A cysteine sits in a helix on the surface of our target, a bacterial phosphohydrolase, with a glutamate beside it and a proline in the loop just beyond. That patch was the site for a helical minibinder of 66 residues. Everything I will describe, structures and binding effects alike, was computed rather than measured.

Here is the target, which may be one domain of the enzyme: MHSTRPEDCWVQTYTGRKFYPLAPRVEDIHIEDIAHALSNLCRYGGHSRSFYSVAQHSVYVACEAPPQHALWGLLHDAAEAYVMDLPRPLKKAVAGYADAEARVMDAVCERFGMDPAMPEAVHRVDMAVMADEMATVMHPVHPDVHLPEPLGIAIQPMPAPAAKDKFMRVYRQITEGRAR

And here is the starting binder: MDDDLERIFLKLLIFDDPDDEEYAEFVRYFVRSRYSWEEIKKMSNAELREFLKKEFDEFLKRRRRR

Computed backbone of the complex, before any changes:
């Protein structure tokens, strides 16, 4: 589709709202949209041997991170709910994509009260969860792939509705438990 | 809820798929228990997962036998 007016640069989210990927507004970001979208998005571009969602991955990162960073762990891939993910070589080659993704993630961080700088502990856990995932849901790891020590999580891939429910339960545990 | 309790409750959500009622009952049971919090704080994530799995399974066995 050719270039359109700014008022036409939106996509409809799961909850029926407008979202502007090139100019995200904080008030348009909702946890229900994130949970739904991430639960229907495949990790590894769909190359896992069975369905394995970004939402299920996010649950593991949240639950393995230090508790003070659990929300960051849960939402570290939240921008993918709005702009999806590209293979890293392609992401580096497509002009403007990294900037758009960063602006969406900045809006997510503002919406949920998170520092936009990813905590190192979240990064370390994310990489370690990937090691557990690749041992479980992928064809045997290519010899050129180097992964950190896995955490030992017994991963059982779950369908999208279950992953969404688990994601929301973790979110409520983090946010409602602190409010009491 | 302090960070030690939060760590425990988040770990429970990883490995089991309990219904909301069973989860809520275990949380109430665990909060009332007199576990050694200093020992729990020192556990690695792997040790804590194993400890919590055992405790939750025993809790469910007792609950279902009633």
């Amino acid at each position: 589709m050719h270039s359109t007016r700014p008022e036409d640069c939106w996509v409809q989210t799961y909850t029926g709202r407008k979202f502007y990927p090139l100019a995200p507004r904080v008030e348009d970001i909702h946890i229900e949209d994130i949970a739904h979208a991430l639960s229907n998005l495949c990790r590894y571009g769909g190359h896992s041997r069975s369905f394995y969602s970004v939402a299920q991955h996010s649950v593991y990162v949240a639950c393995e991170a230090p508790p003070q960073h659990a929300l960051w762990g849960l939402l570290h891939d939240a921008a993918e709910a709005y702009v999806m993910d590209l293979p890293r070589p392609l992401k580096k080659a497509v002009a403007g994509y990294a900037d758009a993704e960063a602006r969406v993630m900045d809006a997510v961080c503002e919406r949920f009260g998170m520092d936009p700088a990813m905590p190192e502990a979240v990064h370390r856990v994310d990489m370690a969860v990937m090691a557990d995932e690749m041992a479980t849901v992928m064809h045997p790891v290519h010899p050129d792939v180097h992964l950190p020590e896995p955490l030992g999580i017994a991963i059982q891939p779950m369908p999208a509705p279950a992953a969404k429910d688990k994601f929301m339960r973790v979110y409520r545990q983090i946010t409602e438990g602190r409010a009491r | 809820m302090d960070d030690d309790l939060e760590r425990i409750f988040l770990k429970l959500l990883i490995f089991d798929d309990p219904d909301d009622e069973e989860y809520a009952e275990f949380v109430r049971y665990f909060v009332r228990s007199r576990y050694s919090w200093e020992e729990i704080k020192k556990m690695s994530n792997a040790e804590l997962r194993e400890f919590l799995k055992k405790e939750f399974d025993e809790f469910l066995k007792r609950r279902r036998r009633r």

The binder's first helix lay across the target's Cys63, Pro67 and Gln173. The stretch after it paired acidic residues with the target's Lys166 and Arg169, while the fourth helix reached the target's Glu64. Each trial mutated the running best, initially this starting binder.

We begin with R7K and D19E. The binder's Arg7 rested against the target's Pro67, while its loop residue Asp19 had no steady partner. The binder bearing both was predicted to engage the target less tightly than the running best. It could not be placed reliably, so even these charge-preserving changes seemed to matter, though either could have been responsible.

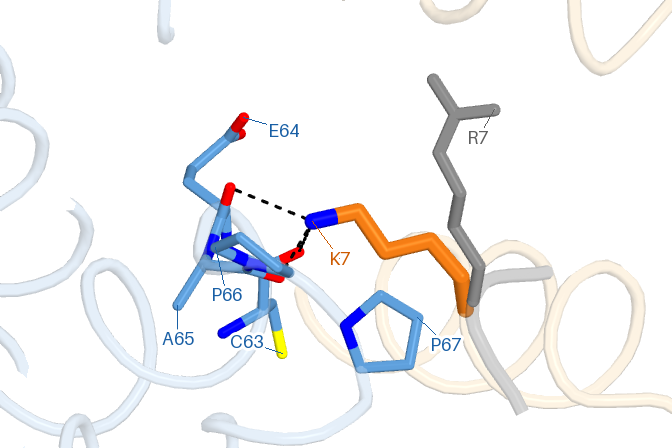
R7K near the target's Cys63, Glu64 and Pro67, with the old side chain gray, the new one orange and target residues blue. In every panel, a dashed line is a polar contact in that particular model; the text follows the consensus of the predictions, so the two can differ.

Next came L13A and R49G. Leu13 touched the target's Arg169, Val170 and Gln173, and its backbone hydrogen-bonded to Lys166. Arg49 formed a salt bridge with the target's Glu64 and a hydrogen bond to the Leu151 backbone. If tested, this pair would be expected to come out behind the running best. No dependable binding position emerged, plausibly because both mutations stripped away working side chains.

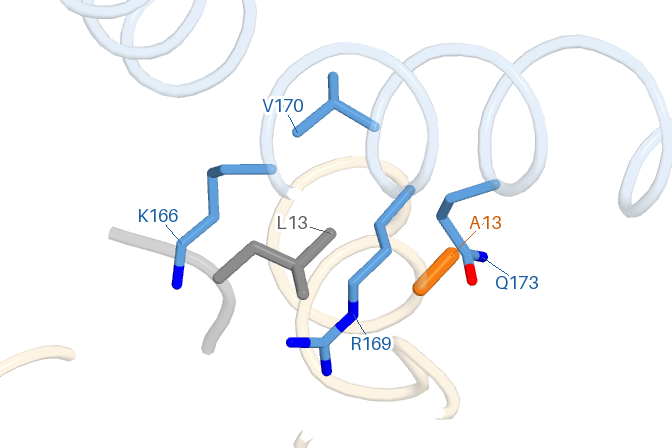
L13A, overlaid on the earlier pose, with the target's Lys166, Arg169, Val170 and Gln173.

Now consider F9L with L10F. In the first helix, Phe9 leaned on the target's Gln173, and Leu10 on Cys63 and Gln173. Swap these in, and the modelled binder ended up weaker. Its placement was uncertain, leaving no contacts to explain why.

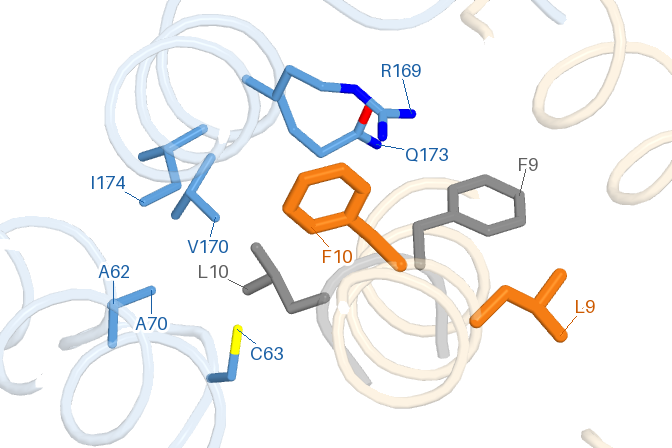
L10F and F9L with the target's Cys63, Val170, Gln173 and Ile174.

The same two residues, lying against the target's Gln173 and Cys63, were then changed by F9Y and L10Q. This binder was predicted to hold less tightly than the running best, and its docking was unresolved. Both mutations added polar groups, which may have been costly to bury.

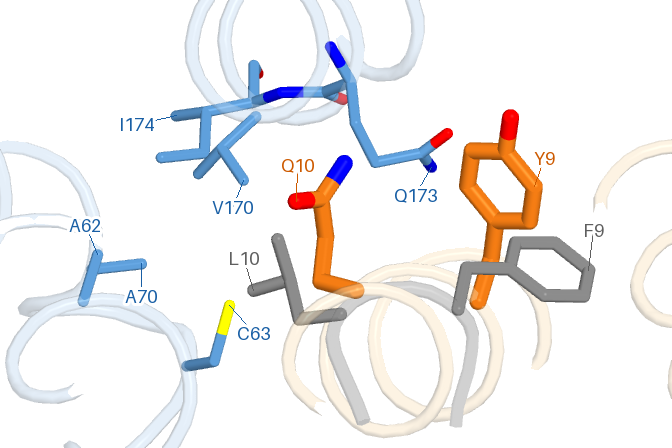
L10Q and F9Y, overlaid on the earlier pose, with the target's Ala62, Cys63 and Gln173.

L10T, on its own, replaced the leucine touching the target's Cys63 and Gln173. In a test, it would be expected to fall behind the running best. The model offered no trustworthy arrangement. Threonine is shorter, more polar and less comfortable in a helix, so it probably filled that space poorly.

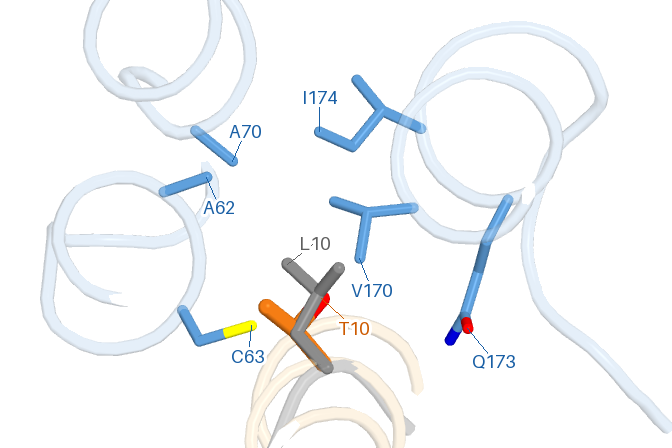
L10T among the target's Ala62, Cys63, Val170 and Ile174.

Then came L13F and N45F. Leu13 lay along the target's Arg169, Val170 and Gln173, and Asn45 hydrogen-bonded to the side chain and backbone of the target's Glu64. With both swapped in, the prediction was a weaker binder, with no settled position. Phenylalanine cannot make asparagine's side-chain hydrogen bonds, although crowding at position 13 was also possible.

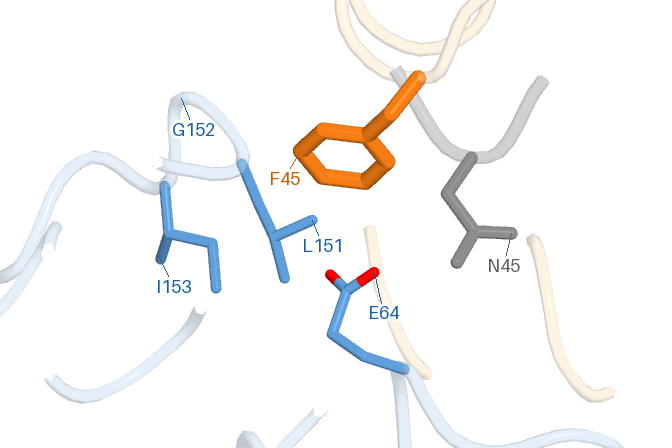
N45F beside the target's Glu64, Leu151 and Ile153.

Another trial combined E6W with L10F. Glu6 touched the target's Pro67 and hydrogen-bonded to Gln173, while Leu10 sat on Cys63 and Gln173. The binder bearing these was predicted to engage about as tightly as the running best. Trp6 only grazed the target's Gln173, but Phe10 additionally reached Ala62 and Ile174. The binder shifted: its Ile14 gained the target's Val59, its Lys11 lost a hydrogen bond to the Cys63 backbone, and its Asn45 traded Glu64 for the Leu151 backbone. Gains and losses may have cancelled.

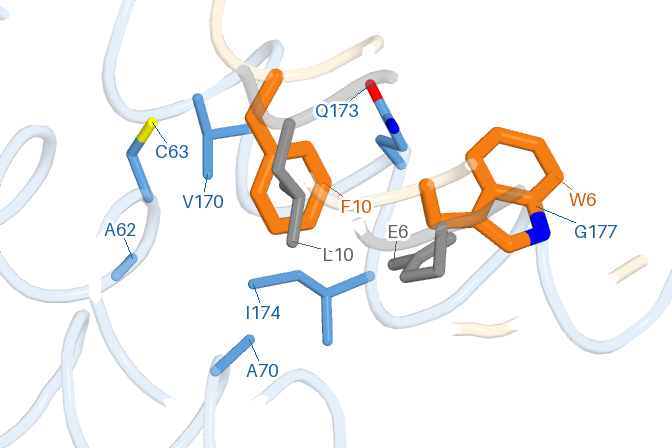
L10F and E6W with the target's Ala62, Cys63, Gln173 and Ile174.

What about L10M and P18W? Leu10 contacted the target's Cys63 and Gln173, and the Pro18 backbone hydrogen-bonded to the target's Arg169. If tested, they should finish level with the running best, by prediction. Met10 extended to the target's Ala62 and Ile174, Trp18 lay against Arg169 without the hydrogen bond, and the binder's Asp3 left Pro67. Flexible, nonpolar methionine seemed a workable substitute for leucine.

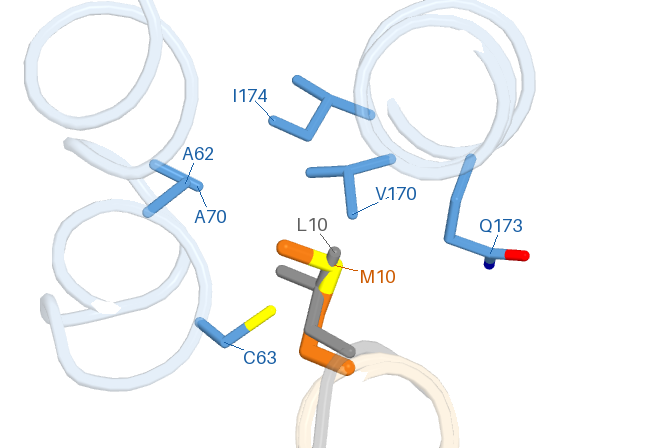
L10M with the target's Ala62, Cys63, Gln173 and Ile174.

D3P and F9L changed residues resting on the target's Pro67 and Gln173, respectively. Swap them in, and computed binding stayed much like that of the running best. Pro3 scarcely met the target's Pro67, while Leu9 kept the Gln173 contact. F9L and L10F had now each been tolerated with another partner, suggesting that their earlier loss depended on the combination.

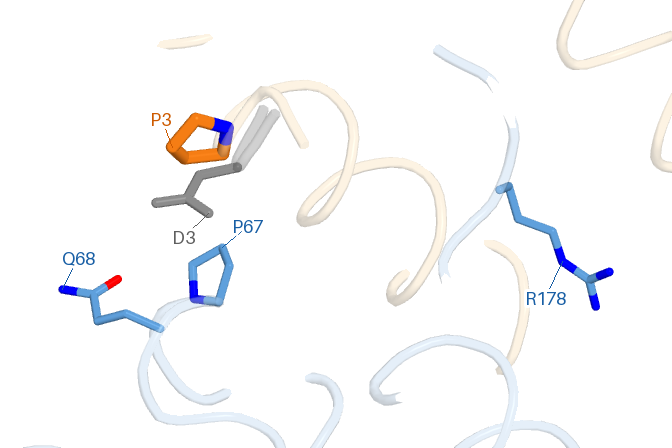
D3P near the target's Pro67 and Gln68.

D3T alone replaced the aspartate against the target's Pro67. This binder was predicted to engage about as tightly as the running best. Thr3 kept that contact, so the charge here appeared dispensable.

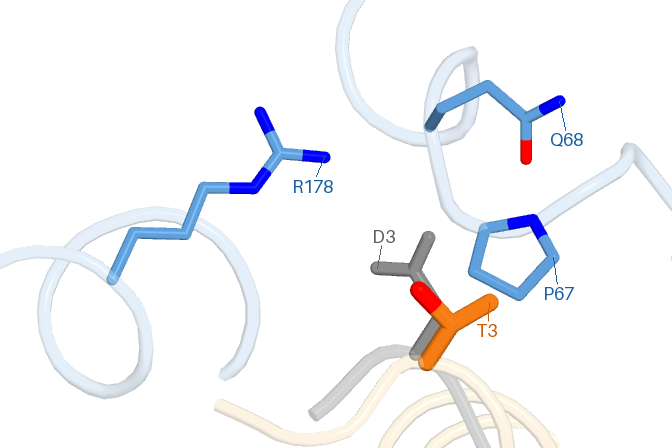
D3T near the target's Pro67 and Gln68.

D3Y changed that same neighbor of the target's Pro67, together with N45V, which replaced a hydrogen-bonding partner of the target's Glu64. Put to a test, the pair would be expected to trail the running best. The binding geometry was indeterminate. Losing Asn45's amide again was a plausible cause, but the bulky tyrosine could not be excluded.

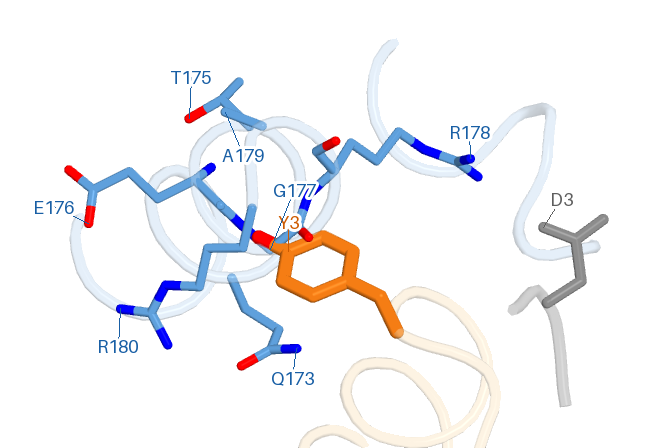
D3Y, overlaid on the earlier pose, with the target's Gln173, Glu176 and Arg178.

D19W changed the loop aspartate that had no lasting target contact. Swap it in, and the modelled binder came out weaker, with no reliable placement. The contacts did not explain this. Since D19E also appeared in a weaker design, aspartate itself may have helped shape the loop.

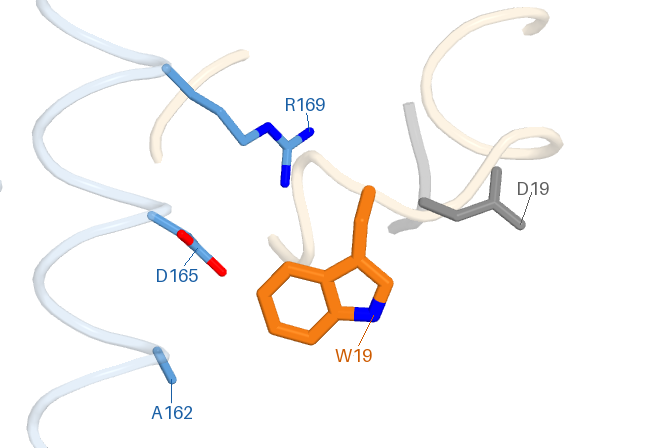
D19W, overlaid on the earlier pose, near the target's Ala162, Asp165 and Arg169.

I14T altered the isoleucine nestled against the target's Tyr60, Cys63 and Glu64. The binder bearing it was predicted to grip less tightly than the running best, and could not be positioned with confidence. Threonine kept the branched shape but probably brought a hydroxyl onto a surface suited to hydrocarbon.

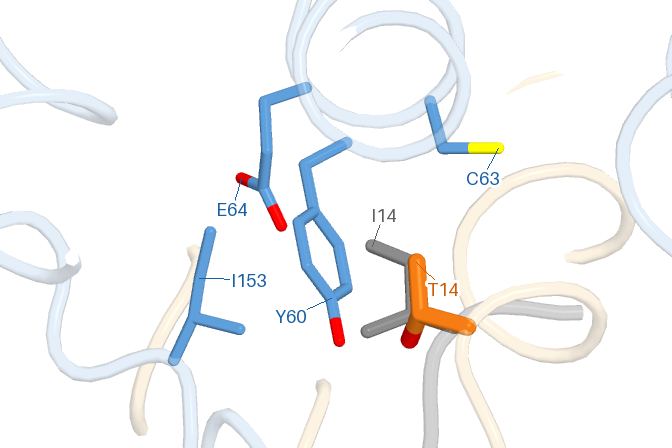
I14T against the target's Tyr60, Cys63, Glu64 and Ile153.

E6L replaced the glutamate that touched the target's Pro67 and hydrogen-bonded to Gln173. If tested, it would be expected to come out far ahead, and it became the running best. Leu6 gave up the hydrogen bond but fitted against the target's Pro67, Gln173 and Ile174. The binder's Met1 gained the target's Gln173, its Ile14 gained Val59, and its Leu10 took over Val170 from Leu13. Leucine likely covered this greasy patch without burying a charge, in a way the bulkier tryptophan had not.

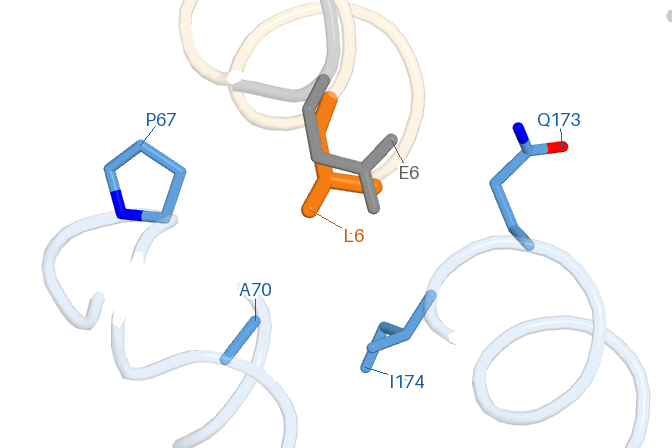
E6L with the target's Pro67, Ala70, Gln173 and Ile174.

On that background came I14V and R28D. Ile14 now touched the target's Val59, Tyr60, Cys63 and Val170, while Arg28, in the second helix, had no steady contact. Swap these in, and the prediction was a stronger binder, so both were carried forward. Val14 let go of the target's Val170, kept the rest, and added a backbone hydrogen bond to Lys166. Asp28 stayed clear of the interface. A smaller nonpolar side chain may have let the helix settle, but the charge reversal could also have contributed.

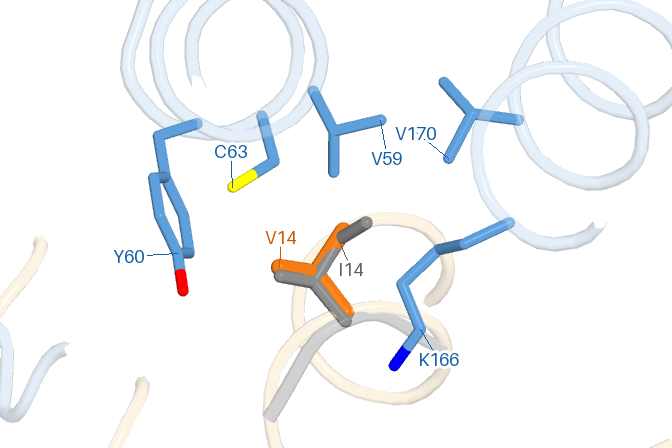
I14V with the target's Val59, Tyr60, Cys63 and Lys166.

Then came F9Y and L13I. Phe9 by now had no steady partner, while Leu13 touched the target's Arg169 and Gln173 and hydrogen-bonded through its backbone to Lys166. The binder bearing both was predicted to engage far less tightly than the running best. Tyr9 met the target's Pro67, and Ile13 merely brushed Cys63. The binder's Met1 lost the target's Gln173, its Asp3 lost Gln68, and its Val14 lost the bond to Lys166. Isoleucine's branching near the backbone may have unseated the helix, though tyrosine may share the blame.

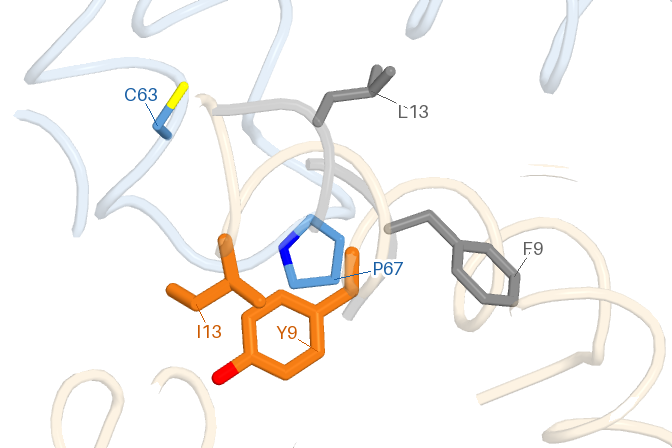
L13I and F9Y, with the old binder overlaid on the new pose, near the target's Cys63 and Pro67.

The best design overall therefore carried E6L, I14V and R28D, and was predicted to bind far better than the start, with a confidently modelled interface: MDDDLLRIFLKLLVFDDPDDEEYAEFVDYFVRSRYSWEEIKKMSNAELREFLKKEFDEFLKRRRRR

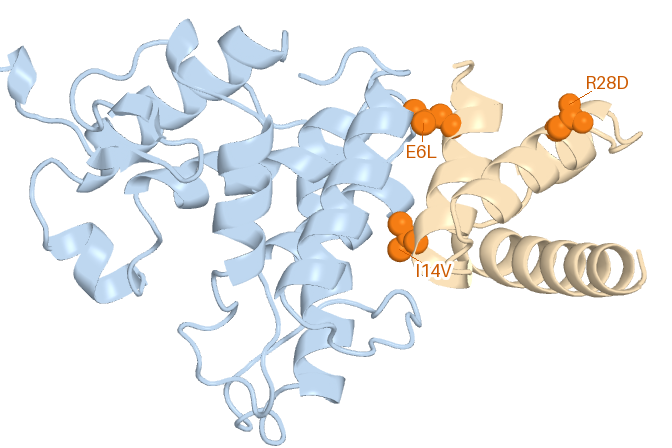
The final complex, with the target pale blue, the binder pale orange and side chains that differ from the start as orange spheres.

So what does this target want? The predictions favored a nonpolar helix face over its Val59, Tyr60, Cys63, Pro67, Val170 and Ile174. On the binder, that meant leucine at position 6, the clearest gain; leucine at 10, where methionine or phenylalanine was sometimes tolerated; and valine or isoleucine at 14, with Phe15 alongside. Every design that replaced Leu13 or Asn45 fared worse, although each carried a second mutation.

Around that core, the favored design kept polar partners: the binder's Lys11, Asn45 and Arg49 for the target's Glu64, Asp17 for the target's Lys166, and Asp20 for the target's Arg169. Binder position 3 accepted small substitutes. The predictions argued against polar side chains at 10 and 14, against a charge at 6 where leucine could sit, and against assuming that a residue without contacts, like the binder's Asp19, is free to change.